Engineer: The target is the bacterial ribonuclease VapC: MGRAIVYLIDTNIIIYYLEGEQAAVSFLRSHRGKLAISPITWMETLSYSFSADEEHVVRTFLKEFRLIEISSFVMELSVEIRRKKKMKLPDAIIAASAVHHDLILVTRNIKDFNGTALKTLDPFAAS

The starting minibinder is: RRRRRRRARRLLRKFLRKLRRKLKRHNHKALKILDDFLDKTDDDNVTADDIVELLQKLRKAFNDSKDNGPKARSILSFLPLIAFILEFEDDEE

Computed backbone of the complex, before any changes:
């Protein structure tokens, strides 16, 4: 049982996790139960062609994350973000989801979100 | 939930056997690491930590080799997925 959801995980972090990158592996494992994903990330991850057994494992993995629906509130905020900052639509939806739900967006591209109300975290950043 | 985790444990064996076939005659160091794991580990007792340790050893052996066999690296991607799924086993009531 997860407690409060804290982190919204960017698709690239899922990819690093699949590659076995230690920073991504350590972060996701240590924060299990606190993790969310956007439907954007869900769709991007499952767009690969898997065998039946492989797809089962991937879908089971994704069910350990809270799926954050793209509500009308998220849609409106996505539009607002895009009007103020040049941003691809998938990124705007992910950013809007994090802002609306007061989540920390876990991403390598912290600078892409400067100037927004968005909280960000790069699990690969050293001190 | 619990049923999905049990299926994930059975699928671990399946993926490791598939990986073993891909490593044959291609990456002897990785094959030995995998065979040592299979000899020492009971499928019912494997932990997420065990899988992550295996993954890191195999990643190093893959990076040290010029030939890992066809599509062996893509099979490695399922190890961290299974480890993550198994991490929740201790949290069930």
């Amino acid at each position: 049982m997860g407690r409060a959801i804290v982190y919204l995980i960017d698709t690239n972090i899922i990819i690093y996790y699949l590659e076995g990158e230690q920073a991504a592996v350590s972060f996701l494992r240590s924060h299990r139960g606190k993790l969310a994903i956007s439907p954007i990330t869900w769709m991007e991850t499952l767009s690969y062609s898997f065998s039946a057994d492989e797809e089962h494992v991937v879908r089971t993995f994704l069910k350990e994350f809270r799926l954050i629906e793209i509500s009308s509130f998220v849609m409106e905020l996505s539009v607002e973000i895009r009007r103020k900052k040049k941003m691809k639509l998938p990124d705007a939806i992910i950013a809007a989801s994090a802002v609306h739900h007061d989540l920390i967006l876990v991403t390598r591209n912290i600078k892409d979100f400067n100037g927004t109300a968005l909280k960000t975290l790069d699990p690969f950043a050293a001190s | 939930r619990r049923r999905r985790r049990r299926r994930a444990r059975r699928l671990l064996r399946k993926f490791l056997r598939k990986l073993r076939r891909k490593l044959k005659r291609h990456n002897h160091k990785a094959l030995k690491i995998l065979d040592d794991f299979l000899d020492k580990t009971d499928d019912d007792n494997v932990t997420a930590d065990d899988i992550v340790e295996l993954l890191q050893k195999l990643r190093k052996a893959f990076n040290d080799s010029k030939d890992n066999g066809p599509k062996a690296r893509s099979i490695l991607s399922f190890l961290p997925l299974i480890a993550f799924i198994l991490e929740f086993e201790d949290d069930e009531e």

Analyst: All structures and binding outcomes here are computed predictions, not laboratory measurements.

Engineer: True or false: with V52->Y and S77->M, the binder no longer binds as well as the starting design.

Analyst: False; it is predicted to bind far better and becomes the incumbent. On binder helix 3, Y52 keeps valine's packing against target V25 and R29, and its longer reach adds packing and a hydrogen bond with target Y17. On helix 4, M77 still lies against target L18 but loses serine's backbone hydrogen bond. Either replacement could drive the gain.

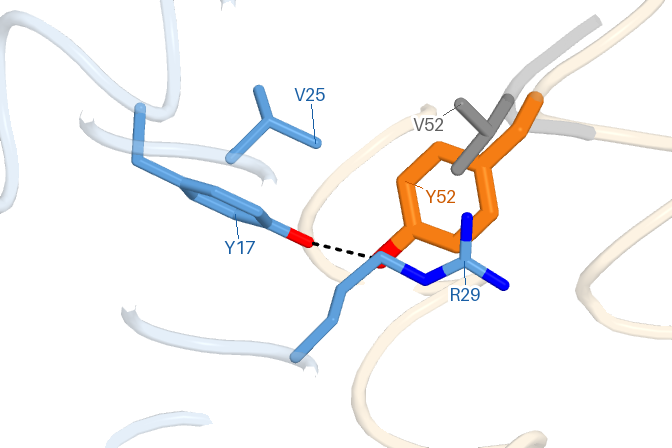
V52->Y beside target Y17, V25 and R29, with the old side chain gray, the new one orange and target residues blue. The close-ups each come from a single predicted structure, whose polar contacts are dashed; the text counts only contacts that most of the models share.

Engineer: Does the variant with L11->P, Y52->F and P80->A gain or lose affinity?

Analyst: It loses a great deal of predicted affinity, and the pose shifts. Binder position 11 leaves target D53, and proline may disrupt helix 1. F52 keeps its packing but lacks the hydroxyl that bonded to target Y17. A80 retains proline's contacts with target Y17 and L18.

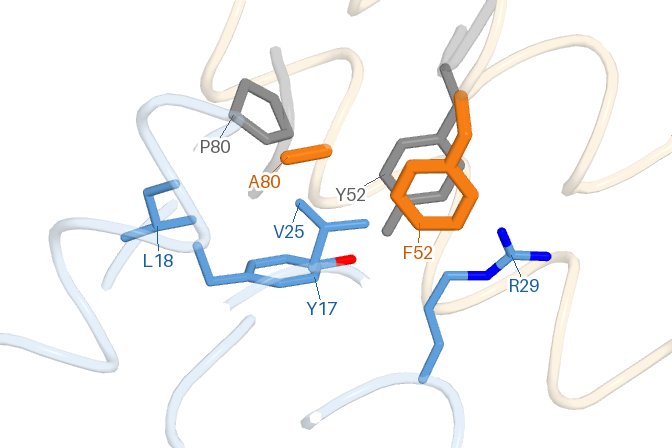
Y52->F and P80->A with target Y17, L18, V25 and R29.

Engineer: Is the variant with R4->I and R7->N worse at binding than the incumbent?

Analyst: Yes, predicted to be worse. On binder helix 1, R4 lay against target K63, whereas I4 only grazes target T60. N7 still hydrogen-bonds to target H56 but no longer packs against it. Shorter side chains may cover this patch less well.

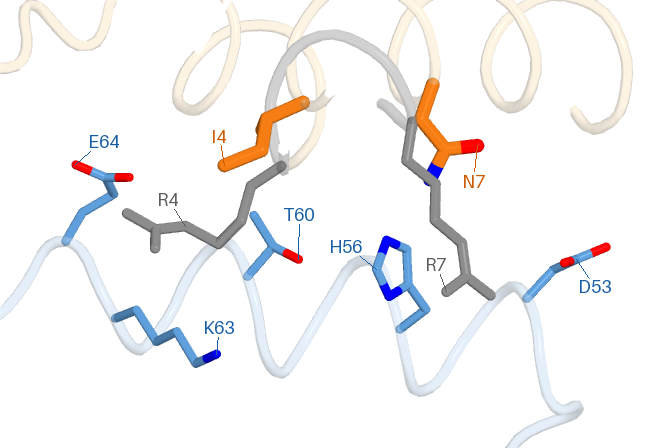
R4->I and R7->N near target H56, T60 and K63.

Engineer: In short, what is the expected effect of P80->M, F84->V and F88->H?

Analyst: They are expected to diminish binding sharply, with a shifted pose. Binder F84 nestled among target Y17, L28, F61, E64 and F65; valine reaches only E64, probably leaving a largely hydrophobic pocket empty. M80 also loses the backbone hydrogen bond to target Y17, while H88 trades packing for a hydrogen bond to target R32.

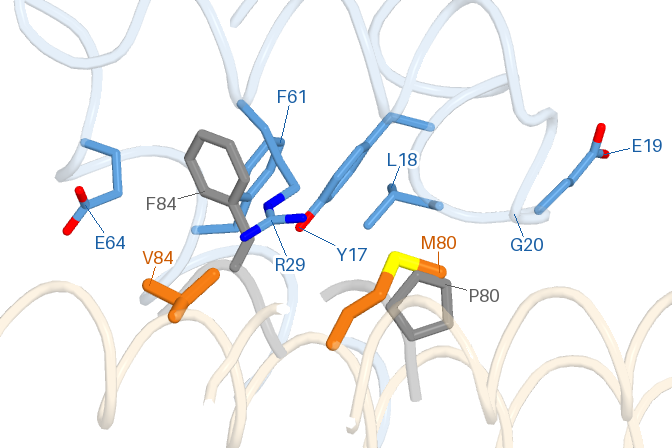
F84->V and P80->M near target Y17, L18, F61 and E64.

Engineer: Would you expect K14->F and I82->N to help the binder engage?

Analyst: No, predicted engagement is far poorer, and no reliable pose emerges. Binder K14 formed a salt bridge with target D53, and I82 packed against target V57. Removing that charge or putting a polar group against valine could each hurt, but the new contacts are unknown.

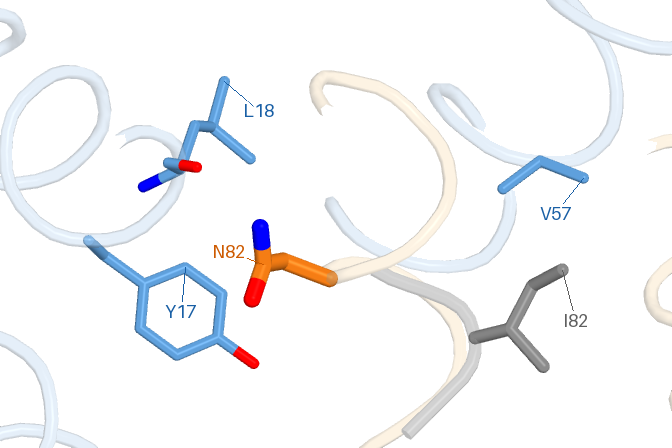
I82->N laid onto the earlier design's pose, with target Y17, L18 and V57.

Engineer: Is binding preserved, improved or reduced following R4->Q and I82->E?

Analyst: Roughly preserved in the prediction, so the incumbent stays. Binder Q4 hydrogen-bonds to target H56 and K63, without arginine's positive charge beside that lysine. E82 almost loses target V57, which suggests that contact is dispensable or compensated.

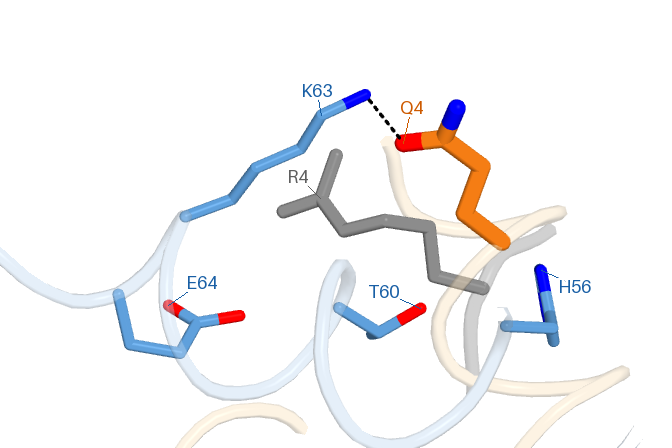
R4->Q with target H56, T60, K63 and E64.

Engineer: True or false: with R4->W and F84->A, the binder binds less well than the incumbent.

Analyst: True, far less well by prediction. Binder W4 moves from target K63 onto H56 and T60. A84 keeps only target F61 from the pocket that phenylalanine filled. The emptied pocket is the likelier cause, echoing the valine variant.

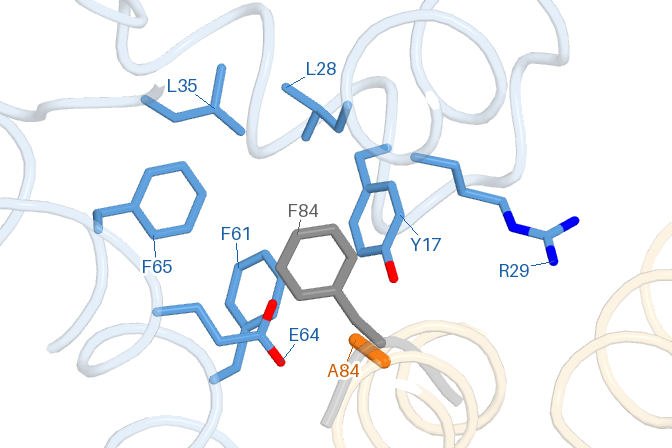
F84->A with target Y17, L28, F61, E64 and F65.

Engineer: Does the variant with R7->H and M77->W gain or lose affinity?

Analyst: It loses predicted affinity. Binder H7 packs against target H56 without arginine's hydrogen bond. W77 keeps target L18 and adds packing on Y48 and a hydrogen bond to E19, but binder F78 and F84 lose target V58 and F65, respectively. The bulky ring may unsettle helix 4.

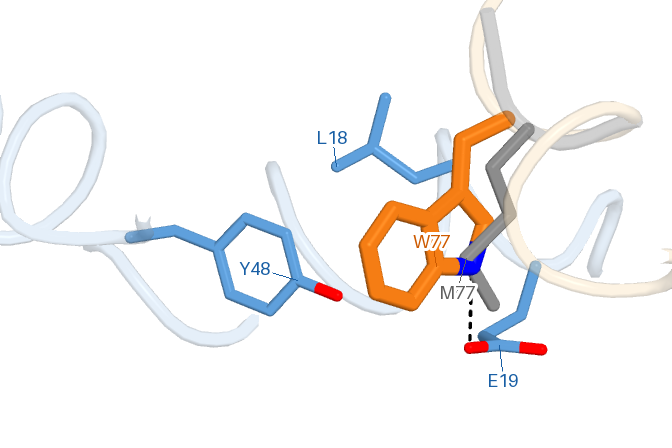
M77->W with target L18, E19 and Y48.

Engineer: Is the variant with F62->M, F84->W and F88->G worse than the incumbent?

Analyst: No, it is predicted to be better, and all three replacements carry forward. Binder W84 gives up target F65 but adds L35 and R32, including a backbone hydrogen bond to R32. G88 sheds most of phenylalanine's contact with target R32 and E64, perhaps making room for the larger ring. Binder position 62 has no lasting target contact either way.

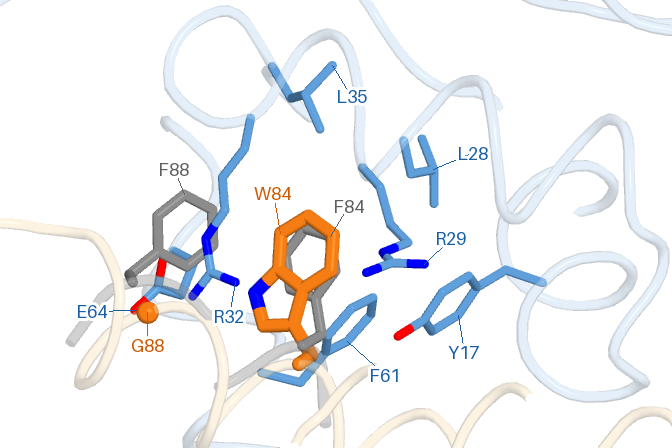
F84->W and F88->G with target Y17, L28, R32, L35, F61 and E64.

Engineer: What is the expected effect of Y52->I, E87->K and E93->Q?

Analyst: Binding is expected to fall steeply. Binder I52 keeps target V25 and R29 but loses Y17 entirely. K87, on helix 4, breaks the salt bridge with target R29 and brings positive charge near target R32. Both losses plausibly matter; binder position 93, in the tail, stays off the interface.

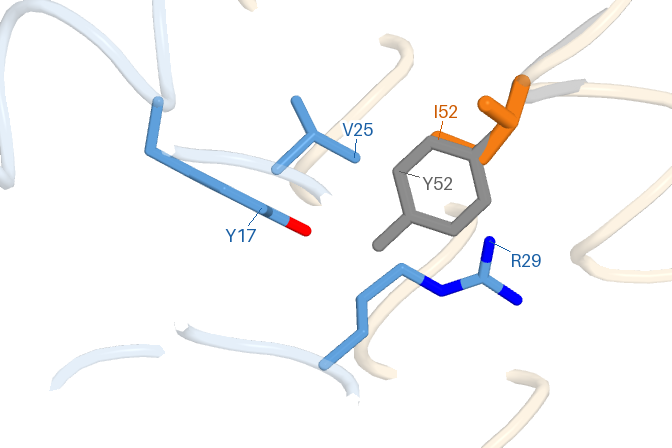
Y52->I with target Y17, V25 and R29.

Engineer: Would you expect R7->Y and L11->E to help engagement?

Analyst: No, predicted engagement is about the same, and the incumbent stays. Binder Y7 packs against target H56 without the hydrogen bond, and position 11 shifts from target D53 to V57. This stretch of helix 1 apparently tolerates quite different chemistry.

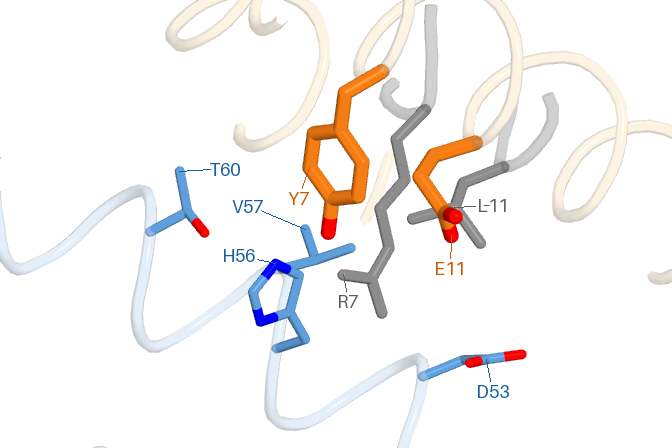
R7->Y and L11->E with target D53, H56, V57 and T60.

Engineer: Is binding preserved, improved or reduced following R7->M and E87->Q?

Analyst: Reduced, according to the prediction. Binder Q87 offers target R29 a neutral hydrogen bond in place of a salt bridge. M7 loses its hydrogen bond to target H56, but Y7 did too without evident cost, so the missing charge at 87 is the stronger suspect.

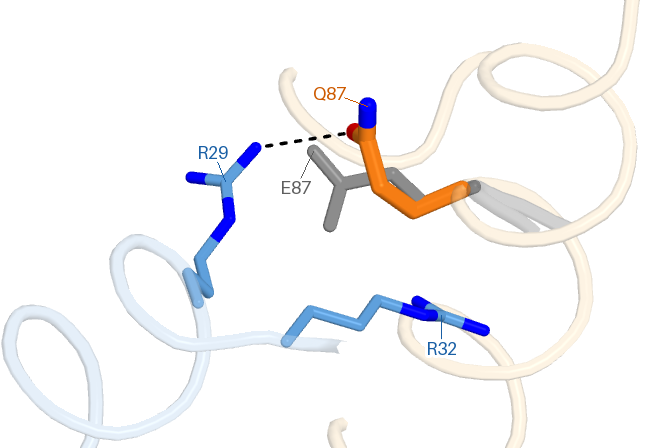
E87->Q with target R29 and R32.

Engineer: True or false: with R4->Y, F15->A and L55->M, the binder no longer matches the incumbent.

Analyst: True, it is predicted to bind less well. Binder Y4 loses the salt bridge that R4 makes with target E64 in this incumbent, and A15 cannot reach target D53 and E54 as phenylalanine did. M55 rests on target G20 just as leucine did, so the helix 1 losses seem more relevant.

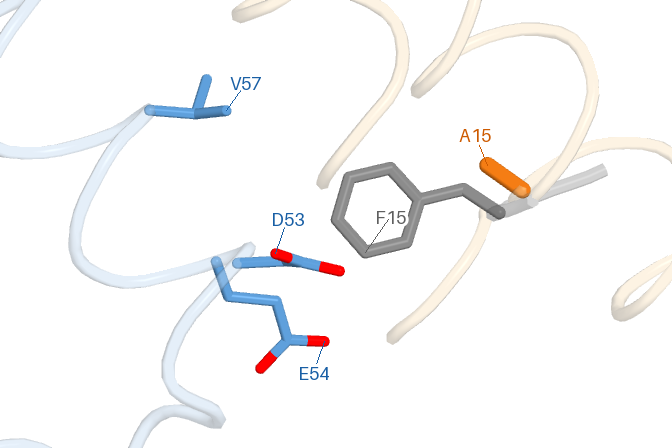
F15->A with target D53, E54 and V57.

Engineer: Does the variant with R7->G and L81->W gain or lose affinity?

Analyst: It loses heavily in predicted affinity. Binder G7 abandons target H56 and may loosen helix 1. On helix 4, L81 sat among target L18, V57, V58 and F61; W81 loses L18 and V58 and picks up T60, suggesting that it is too large for that space.

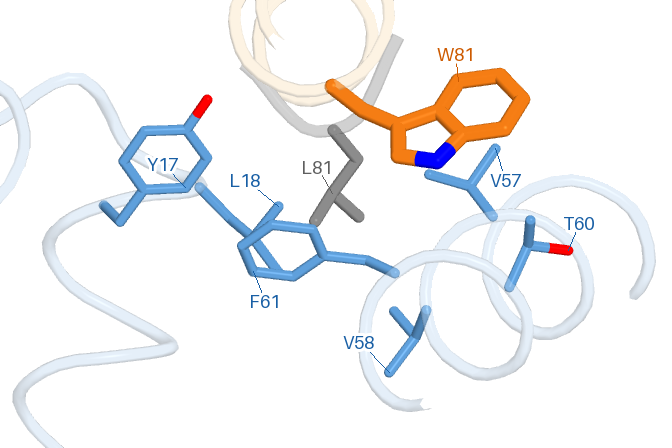
L81->W with target L18, V57, V58, T60 and F61.

Engineer: Is the variant with D49->E and E92->S worse than the incumbent?

Analyst: No, their predicted binding is comparable, and the incumbent stays. On binder helix 3, E49 maintains the salt bridge with target R29, so either acid seems to serve. Binder E92, in the tail, had only brushed target E64, and serine loses that touch.

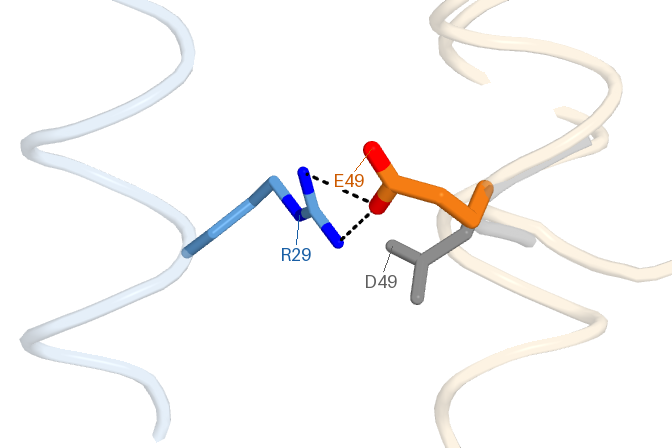
D49->E with target R29.

Engineer: What is the expected effect of F78->M, L81->A and W84->Y?

Analyst: They are expected to enhance binding, giving a new incumbent. Binder M78 keeps target F50, E54 and V58 and adds V57, while A81 retains only F61. Binder Y84 trades target L35 for F65 and adds a hydrogen bond to the L28 backbone. Flexible methionine and small alanine may let helix 4 settle more comfortably, though their contributions are not separated.

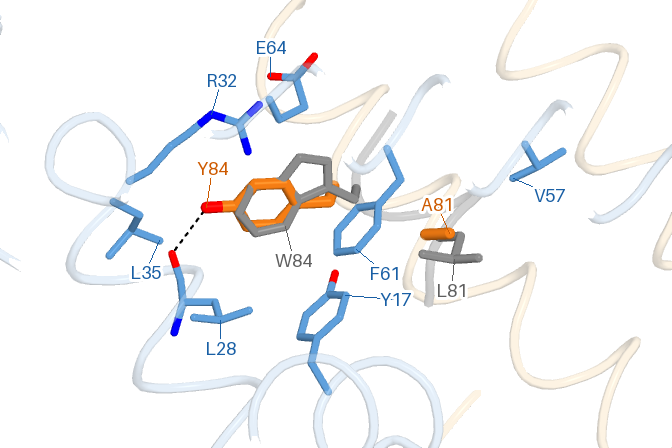
W84->Y and L81->A with target Y17, L28, R32, V57 and F61.

Engineer: Would you expect R59->K, S74->M and Y84->W to help engagement?

Analyst: No, predicted engagement hardly changes, so the incumbent stays. On binder helix 3, K59 keeps the hydrogen bond to target E19's backbone but loses G20 and the E21 salt bridge. M74 exchanges a hydrogen bond to target E54 for packing on Y48 and F50. W84 adds target R29 and L35 but drops the L28 hydrogen bond. Gains and losses may cancel.

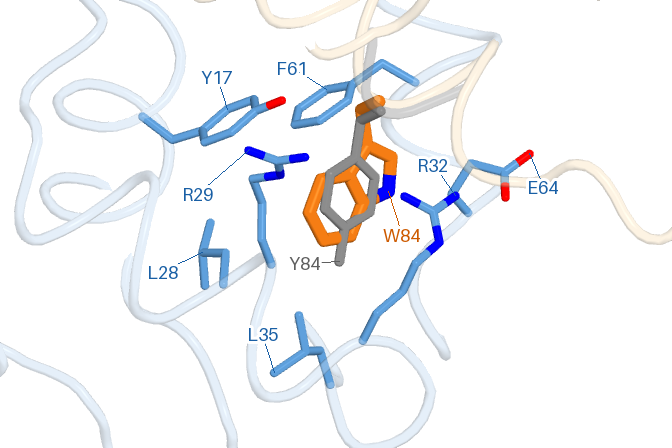
Y84->W with target Y17, L28, R29, R32, L35 and F61.

Engineer: Is binding preserved, improved or reduced following Y84->W and I85->V?

Analyst: Preserved in the prediction, with neither replacement kept. Binder W84 makes the same exchange as before, and the shorter V85 holds target T60 but loses F61. Tyrosine and tryptophan look about equally suited to the pocket.

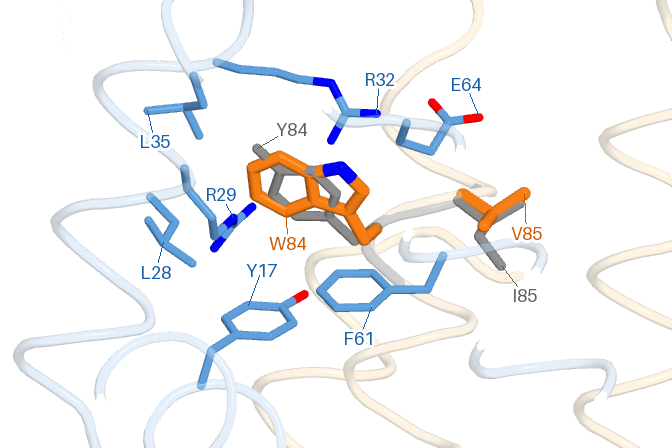
Y84->W and I85->V with target Y17, L28, R32, L35, F61 and E64.

Engineer: True or false: with K14->T, R59->D and Y84->E, the binder binds less well than the incumbent.

Analyst: True, predicted binding is far weaker. Binder T14 loses the salt bridge to target D53, and D59 gives up arginine's bonds to target E19, G20 and E21, probably repelled by those acids. E84 gains a salt bridge with target R32, but loses Y17, L28 and F65 and sits near the like charge of E64.

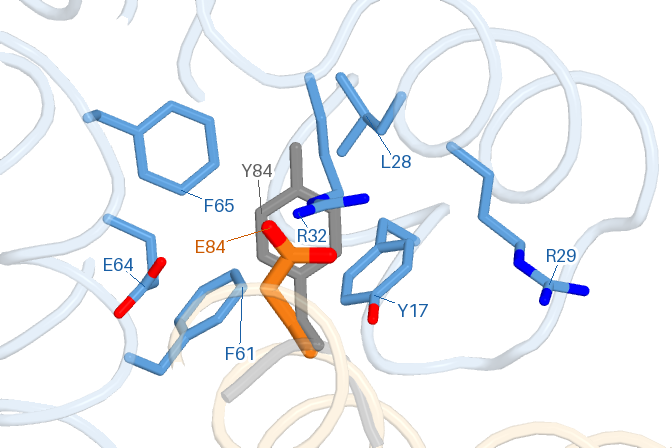
Y84->E with target Y17, L28, R32, F61, E64 and F65.

Engineer: Which design is best overall, and what does this target want?

Analyst: The incumbent from round 16, predicted to bind far better than the start, with a confidently modelled interface. It carries V52->Y, F62->M, S77->M, F78->M, L81->A, F84->Y and F88->G: RRRRRRRARRLLRKFLRKLRRKLKRHNHKALKILDDFLDKTDDDNVTADDIYELLQKLRKAMNDSKDNGPKARSILMMLPAIAYILEGEDDEE

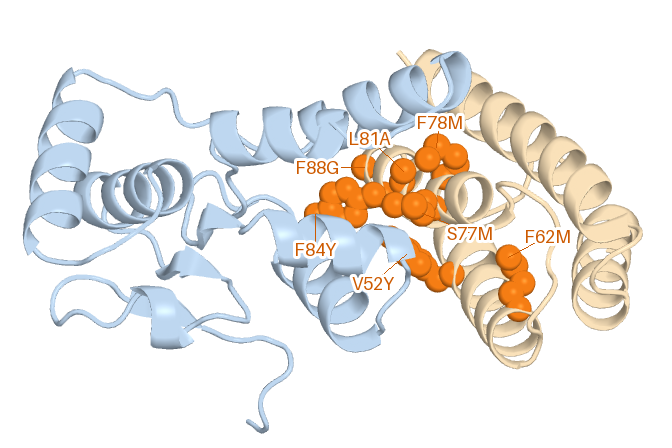
The final complex, with the target pale blue, the binder pale orange and side chains that differ from the start as orange spheres.

Analyst: The predictions favor a large aromatic at binder 84, filling the pocket around target Y17, L28 and F61, and a tyrosine at binder 52 that hydrogen-bonds to target Y17. Along binder helix 4, they favor M77, M78, P80 and a modest side chain at 81, covering target L18, F50, V57 and F61. Around that core, they favor complementary charges: acids at binder 49 and 87 for target R29, and bases at binder 14 and 59 for target D53 and the E19 to E21 stretch.

Because replacements came in groups, individual credit remains an inference. With that caution, the predictions argue against small or acidic residues at binder 84, tryptophan at 77 or 81, proline or glycine within helix 1, and charge reversal at 59 or 87.